Mutations in a minibinder against a Nisaea Hpt domain-containing protein

The target is an Hpt domain-containing protein from Nisaea, or one domain of it: MSETSMKEAFLRLREEFLQICRGRVDAIREQERVLRSGASATDKSSALETIRRETHTISGSSGTYGYADLSNSARSVELACGSHLAEPDGQPDDILERLAKLYADADKMFADPDIGTIPF

The starting design is a 69-residue minibinder: SSLEELIAAIIREIARILEELAEEDYELEDEALEKGDISEEEYFEVWRSFHRKVLLSLLQEYVEQVEEQ

A model of the two together, with the target as the first chain:
């Protein structure tokens, strides 16, 4: 098994992941705008559910491609969304703080994809 | 070239499979987590390790089939 061939295929897959992940982060930013607005409780719950689903996927996919920091910050947002949906109290400040960390981690990855660990 | 287009299509399909895997909810509760024998973080690291094993398996299959081992 050629390690060079495996690495080349991995890097092509990583390029696809980066494009998909950029779209997911854009969707999350859009839903954060709803959270920051005067939207109804129903609209904010829908935004949180979308953020929860997107961050769940990012946590798994970014971890697969060796982006541990982003995987962990996405997981952190997902858990906060789940907790808020279970006990809605109208105070999403914790979620917004965790989102800022996620965006920082995502921006570092997009700026330099080579910070990821190759899993083989 | 038609070969390059085929390779790109295969890579996109593998990426799609990996995204679908990441989207799935693992609702497997195991006895160790419920008993507190492992932390929630350790549990999710096992889960992420599984995802990486699937990646490696798909990469190996791709190299073997596309590069005519």
């Amino acid at each position: 098994m050629s390690e060079t061939s495996m690495k080349e295929a991995f890097l092509r897959l990583r390029e696809e992941f980066l494009q998909i992940c950029r779209g997911r982060v854009d969707a999350i930013r859009e839903q954060e705008r709803v959270l920051r607005s005067g939207a109804s409780a129903t609209d904010k719950s829908s935004a949180l559910e979308t953020i929860r689903r997107e961050t769940h996927t990012i946590s798994g996919s970014s971890g697969t491609y060796g982006y541990a920091d982003l995987s962990n910050s996405a997981r952190s947002v997902e858990l906060a969304c789940g907790s808020h949906l279970a006990e809605p109290d109208g105070q999403p400040d914790d979620i917004l703080e965790r989102l800022a960390k996620l965006y920082a981690d995502a921006d570092k990855m997009f700026a330099d994809p080579d910070i990821g660990t190759i899993p083989f | 070239s038609s070969l390059e287009e085929l390779i790109a299509a295969i890579i996109r399909e593998i990426a799609r499979i990996l995204e679908e895997l990441a989207e799935e909810d693992y609702e497997l509760e195991d006895e160790a987590l419920e008993k507190g024998d492992i932390s929630e973080e350790e549990y999710f690291e096992v889960w992420r390790s599984f995802h990486r094993k699937v990646l490696l398996s798909l990469l190996q299959e791709y190299v073997e089939q596309v590069e005519e081992q």

The site is mostly helical. The binder's first helix runs past target Leu13, Glu16, Ile20 and Arg24 to His56 and Thr57. Its second helix covers a nonpolar patch around target Met6, Ala9 and Phe10, and also meets target Gly63, Thr64, Arg75, Pro119 and Phe120. All structures and outcomes come from comparing computed models of the complex, not from measurement.

Trial 1 makes Ala22→Arg/Tyr62→Asp in the starting design, and predicted recognition of the target is far poorer. Binder Ala22 had fitted against target Thr57, Gly60 and Ser61, and Tyr62 against target Ala9, but the variant cannot be placed reliably. Arginine may be too large for the first spot, or aspartate too polar for the second. The starting design remains the running best.

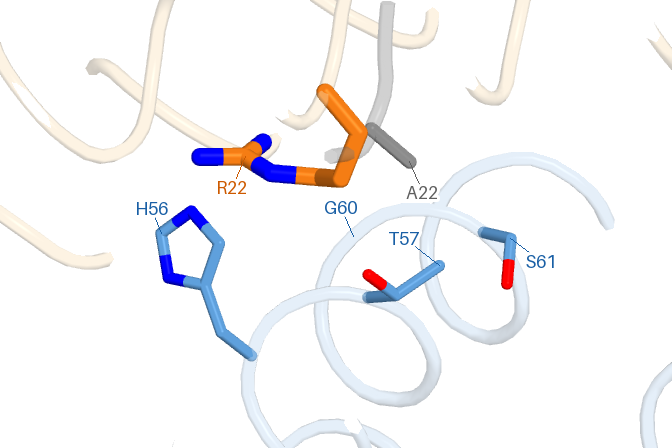
Ala22→Arg, with the old side chain gray, the new one orange, and target His56, Thr57, Gly60 and Ser61 blue. These views use one predicted model apiece and draw its polar contacts as dashes; a bond that most other predictions lack is treated as absent in the text.

In trial 2, Leu18→Phe/Glu19→Lys/Phe44→Met greatly reduces predicted affinity. Binder Phe18 reaches target Thr64 and Met44 still lies against target Arg75, but Lys19 loses the salt bridge to target Arg24, and the first helix loses its contacts with target Glu16. A positive charge facing an arginine is a plausible cause, though it is not tested alone. The mutations are dropped.

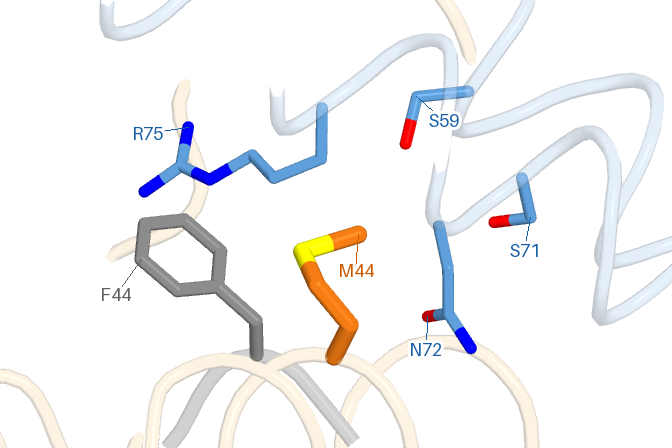
Phe44→Met beside target Ser59, Ser71, Asn72 and Arg75.

In trial 3, modelled engagement of the target by the Glu29→Lys/Arg48→Leu/Leu55→Met variant intensifies. Binder Glu29 had no stable partner, whereas Lys29 lies along target His56 and forms a salt bridge with target Glu78. Leu48 trades a hydrogen bond to target Ser71 for packing against Gly63, and binder Met55 adds target Leu13 to its neighbours Phe10 and Thr64. Elsewhere, binder Arg12 gains a salt bridge to target Glu16, while Ala22 loses some packing. Both charge pairing and nonpolar contact may contribute. This variant becomes the running best.

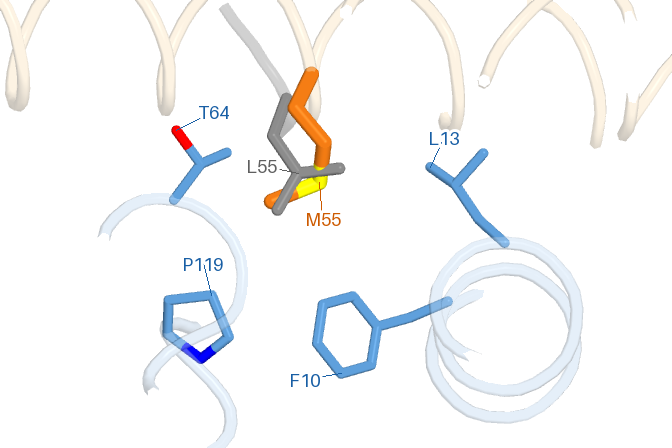
Leu55→Met among target Phe10, Leu13, Thr64 and Pro119.

In the Glu40→Asp/Phe44→Tyr variant of trial 4, predicted recognition is intact. The shorter binder Asp40 keeps the salt bridge to target Arg75, and Tyr44 stays against that arginine while adding a hydrogen bond to target Ser71. The new bond may only replace one to water. The running best is unchanged.

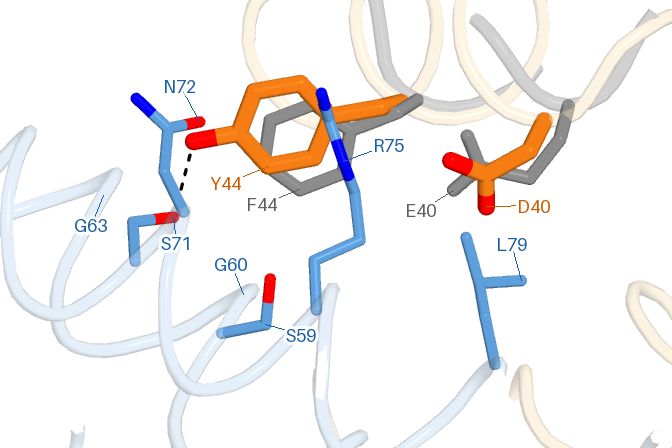
Glu40→Asp/Phe44→Tyr near target Ser71, Arg75 and Leu79.

In trial 5, Glu23→Ile/Asp25→His reduces computed affinity. Binder Glu23 had formed a salt bridge with target Arg24, and Asp25 a hydrogen bond with target His56, but their replacements only graze these partners. The bridge from binder Glu27 to target Arg53 also disappears. This basic stretch of the target appears to favor acidic partners, and neither mutation is kept.

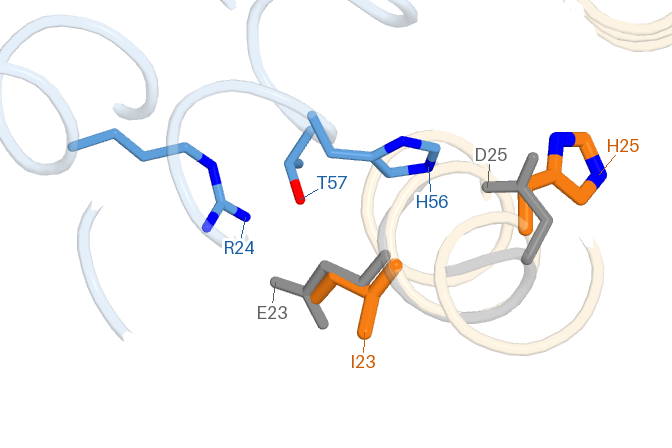
Glu23→Ile/Asp25→His with target Arg24, His56 and Thr57.

In trial 6, predicted engagement by the Arg52→Tyr/Tyr62→Trp variant wanes sharply. Binder Arg52 had donated a hydrogen bond to the backbone of target Gly63 and touched target Thr64. Tyrosine gives these up and bonds to the backbone of target Pro119 instead. Binder Trp62 still meets target Ala9, so the contacts point to the lost arginine, although tryptophan's bulk could also matter. The variant is set aside.

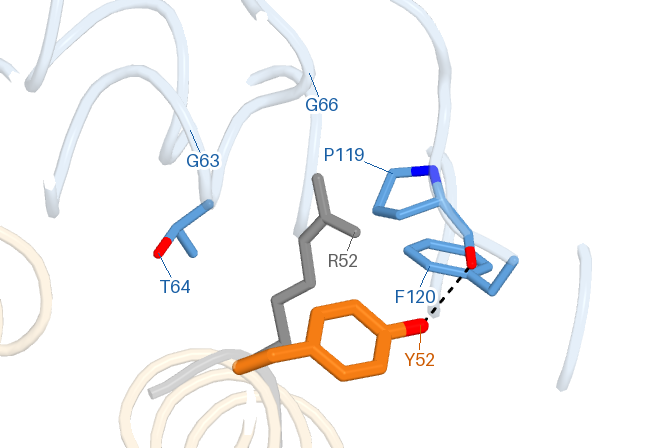
Binder Arg52→Tyr beside target Gly63, Thr64 and Pro119.

Trial 7 makes Asp30→Glu/Leu56→Trp/Glu64→Val, and modelled recognition is about the same. Binder Glu30 preserves the salt bridge to target Arg52, Trp56 reaches target Met6 as well as Phe120, and position 64 remains marginal. Binder Arg12 loses its bridge to target Glu16. The changes may be minor or may offset one another, and none is carried forward.

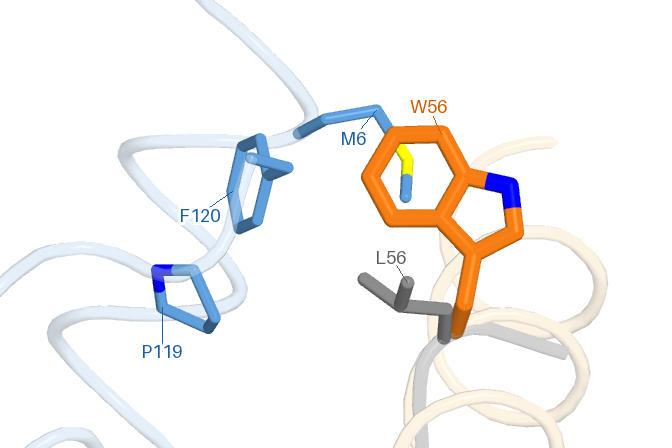
Leu56→Trp with target Met6, Pro119 and Phe120.

In trial 8, Met55→Leu/Leu56→Met is neutral with respect to predicted affinity. Restoring leucine at binder position 55 gives up target Leu13, while Met56 picks up target Met6. This suggests that Met55 was not the main source of the gain in trial 3, unless Met56 compensates here. The running best stands.

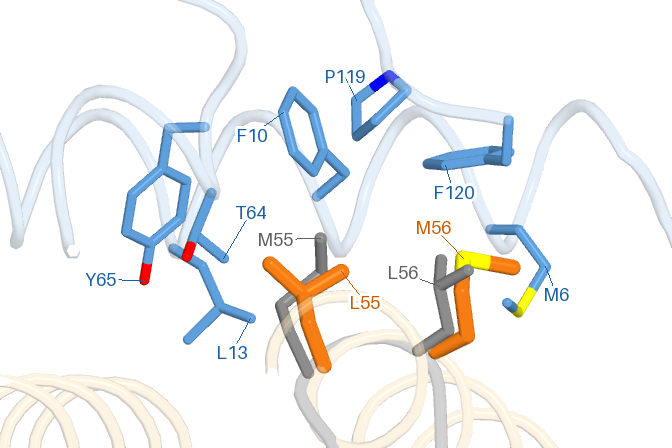
Met55→Leu/Leu56→Met among target Met6, Phe10, Leu13, Thr64 and Phe120.

In trial 9, computed engagement by the Arg12→Lys/Trp47→Leu/Glu68→Ala variant persists essentially unchanged. Binder Lys12 forms the same salt bridge to target Glu16 as arginine did, and position 68 has no regular partner before or after. Leu47 loses the tryptophan's contact with target Gly60, and binder Lys29 comes off target His56, so that packing seems dispensable here. The mutations are not retained.

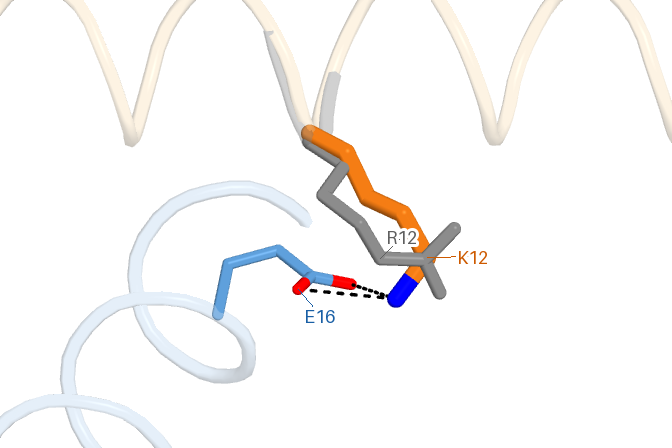
Binder Arg12→Lys opposite target Glu16.

In the Ile11→Leu/Leu18→Ala variant of trial 10, predicted recognition is far poorer. Binder Ile11 and Leu18 had both rested on target Leu13, with Ile11 also against target Arg12. The variant yields no dependable arrangement of the complex. Alanine removes much of a nonpolar side chain and leucine branches differently from isoleucine, so either might spoil the fit or the binder's own packing. Both are discarded.

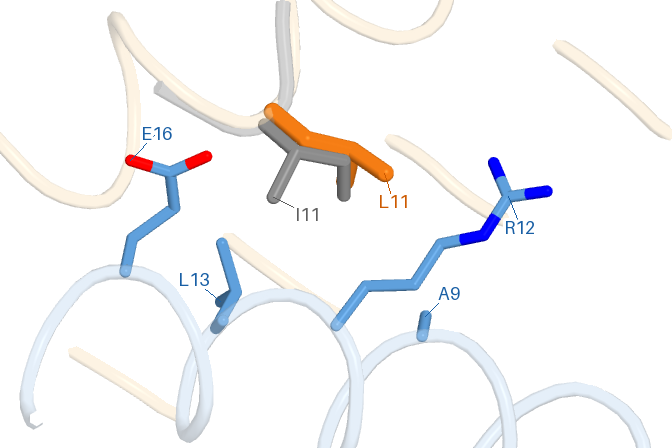
Ile11→Leu near target Ala9, Arg12, Leu13 and Glu16.

In trial 11, Arg12→Gln/His51→Met enhances predicted affinity. Binder Gln12 stays against target Glu16 without the salt bridge, and Met51, like the histidine, only brushes target Thr64. Binder Asp25 gains packing against target His56, while hydrogen bonds from binder Glu19 and Ala22 to the target are lost. These contacts do not explain the gain. Both mutations join the running best.

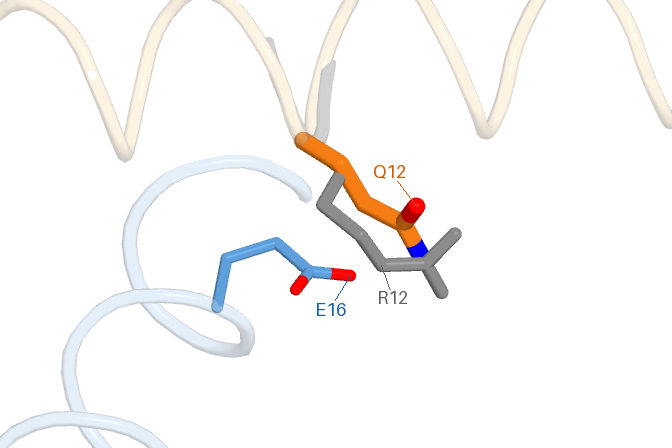
Binder Arg12→Gln opposite target Glu16.

In trial 12, modelled engagement by the Glu19→Leu/Glu23→Ile variant falls steeply. Both binder glutamates had formed salt bridges with target Arg24, and with nonpolar residues in their place the binder's position becomes uncertain. Leaving that arginine without a countercharge is the likely cause, in line with trials 2 and 5. The running best keeps its glutamates.

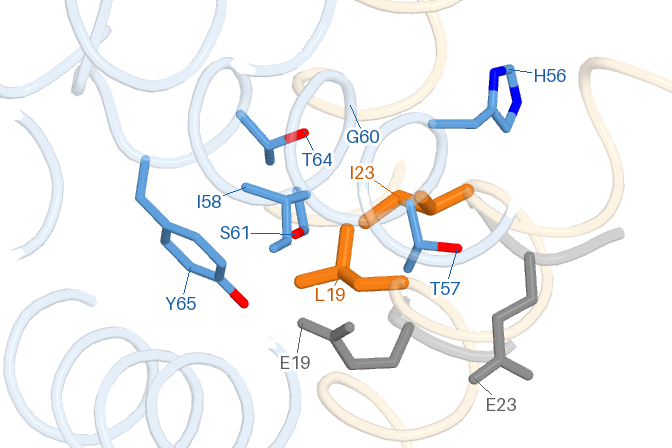
Glu19→Leu/Glu23→Ile, laid onto the earlier design's pose, with target His56, Thr57, Ser61 and Tyr65.

Trial 13 makes Met51→Phe/Leu59→Lys/Glu67→Ser, and computed recognition is far poorer. No trustworthy placement emerges. Binder Leu59 had nestled among target Met6, Ala9, Phe10 and Leu13, whereas positions 51 and 67 hardly reached the target. Burying a lysine charge in that patch is the most obvious suspect, though Phe51 might also disturb the binder's packing. The mutations are dropped.

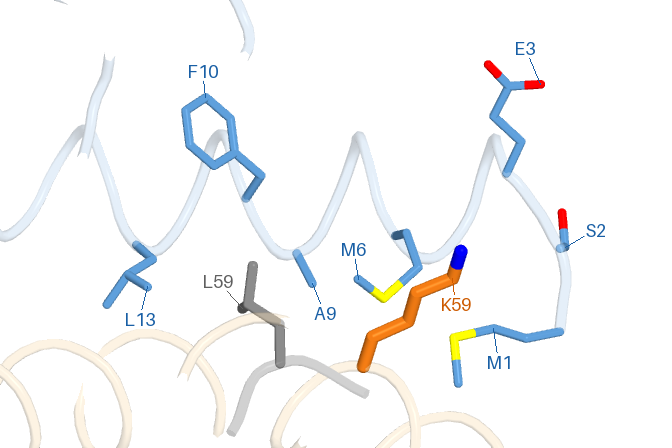
Leu59→Lys, laid onto the earlier design's pose, with target Met6, Ala9, Phe10 and Leu13.

In trial 14, Gln12→Pro/Tyr26→Phe/Glu27→Ser reduces expected affinity. Binder Tyr26 had hydrogen-bonded to target Arg52 and lain against Arg53 and His56, while binder Glu27 paired with target Arg53. Neither replacement holds a lasting contact, which suggests that the hydroxyl and the acid help anchor this end of the helix. Binder Pro12 still touches target Glu16, but proline can strain a helix and may add to the loss. The running best is unchanged.

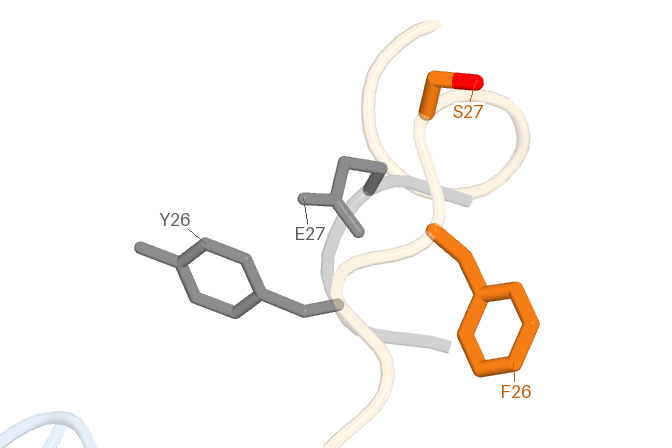
Tyr26→Phe/Glu27→Ser, with the old binder laid onto the new pose and no target residue near enough to draw.

In trial 15, predicted engagement by the Glu19→Arg/Glu40→Asp variant wanes. Binder Arg19 remains on target Ile20 but pairs with target Glu16 instead of Arg24, and binder Gln12 and Ala22 lose their packing against the target. Asp40 keeps its bridge to target Arg75 and was tolerated in trial 4, so the charge reversal at position 19 is the likelier cause. Neither mutation is kept.

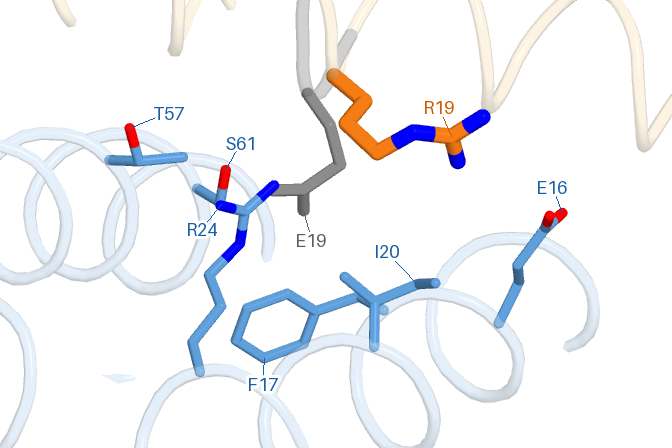
Glu19→Arg among target Glu16, Phe17, Ile20 and Arg24.

In the Glu5→Ala/Gln12→Lys/Leu56→Phe variant of trial 16, modelled recognition is intact. Binder position 5 has no consistent target partner, Phe56 rests on target Phe120 as leucine did, and Lys12 restores a salt bridge to target Glu16. Taken with trials 7 and 11, this suggests the bridge counts for little. The running best stands.

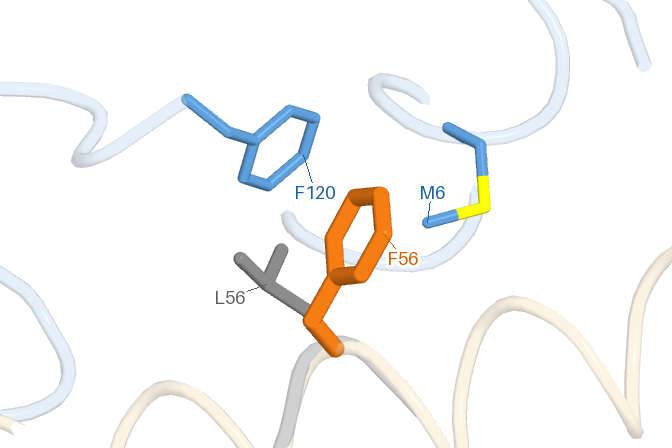
Leu56→Phe beside target Met6 and Phe120.

In trial 17, Gln60→Ser/Gln65→Ala leaves predicted affinity about the same. Binder Gln60 had skimmed target Met6, whereas Ser60 touches target Met1, and position 65 stays out of the interface. Binder Glu67 gains a hydrogen bond to target Ser5. Contacts near the target's N-terminus may be too exposed or mobile to matter, and the mutations are not adopted.

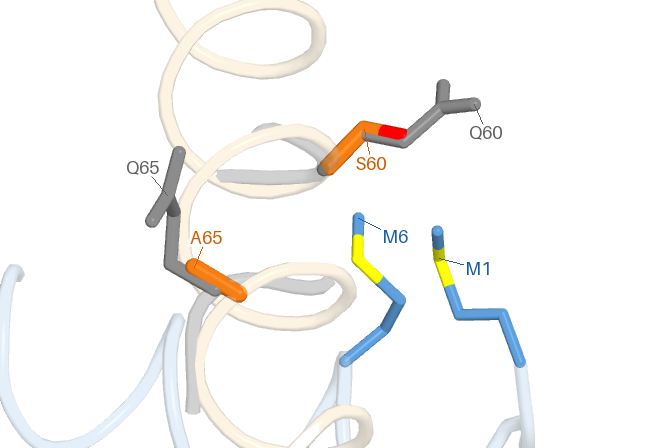
Gln60→Ser/Gln65→Ala with target Met1 and Met6.

The best design overall is that of trial 11, which carries Arg12→Gln/Glu29→Lys/Arg48→Leu/His51→Met/Leu55→Met. Its interface is modelled with confidence, and it is predicted to bind far better than the start.

Its sequence is: SSLEELIAAIIQEIARILEELAEEDYELKDEALEKGDISEEEYFEVWLSFMRKVMLSLLQEYVEQVEEQ

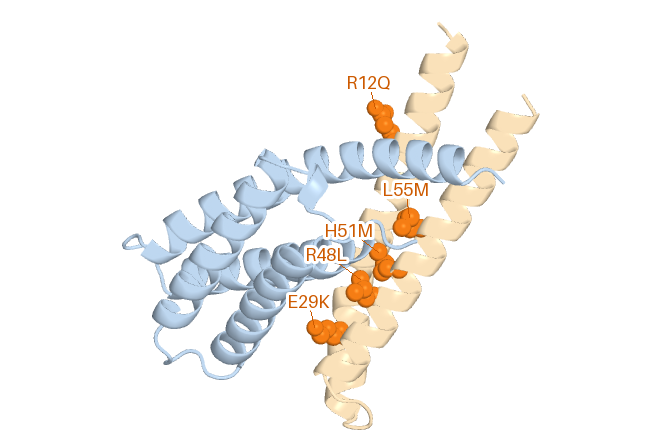
The whole final complex, with the target pale blue, the binder pale orange and the side chains that differ from the start as orange spheres.

The predictions favor a binder that meets the target's basic stretch with acids and covers its nonpolar patch. On the first helix, that means Glu19 and Glu23 facing target Arg24, followed by Asp25, Tyr26, Glu27 and an acid at position 30 facing target Arg52, Arg53 and His56. The nonpolar side appears to rest on binder Ile11, Leu18 and Leu59 around target Leu13, with binder Arg52 bonded to the backbone of target Gly63. A small Ala22 and Tyr62 are also worth keeping. Binder Lys29, which pairs with target Glu78, is favored as a group with Leu48 and Met55, and Gln12 is favored together with Met51. Because mutations always came in combination, each single assignment is an inference.

The models allow conservative changes at binder positions 40 and 44 and various nonpolar residues at 56, but extra contacts there bring no evident gain. They disfavor variants with a positive or nonpolar residue at binder position 19, a nonpolar one at 23, a charge at 59, or replacements for Leu18, Ala22, Arg52, Tyr62 or the polar run from Asp25 to Glu27.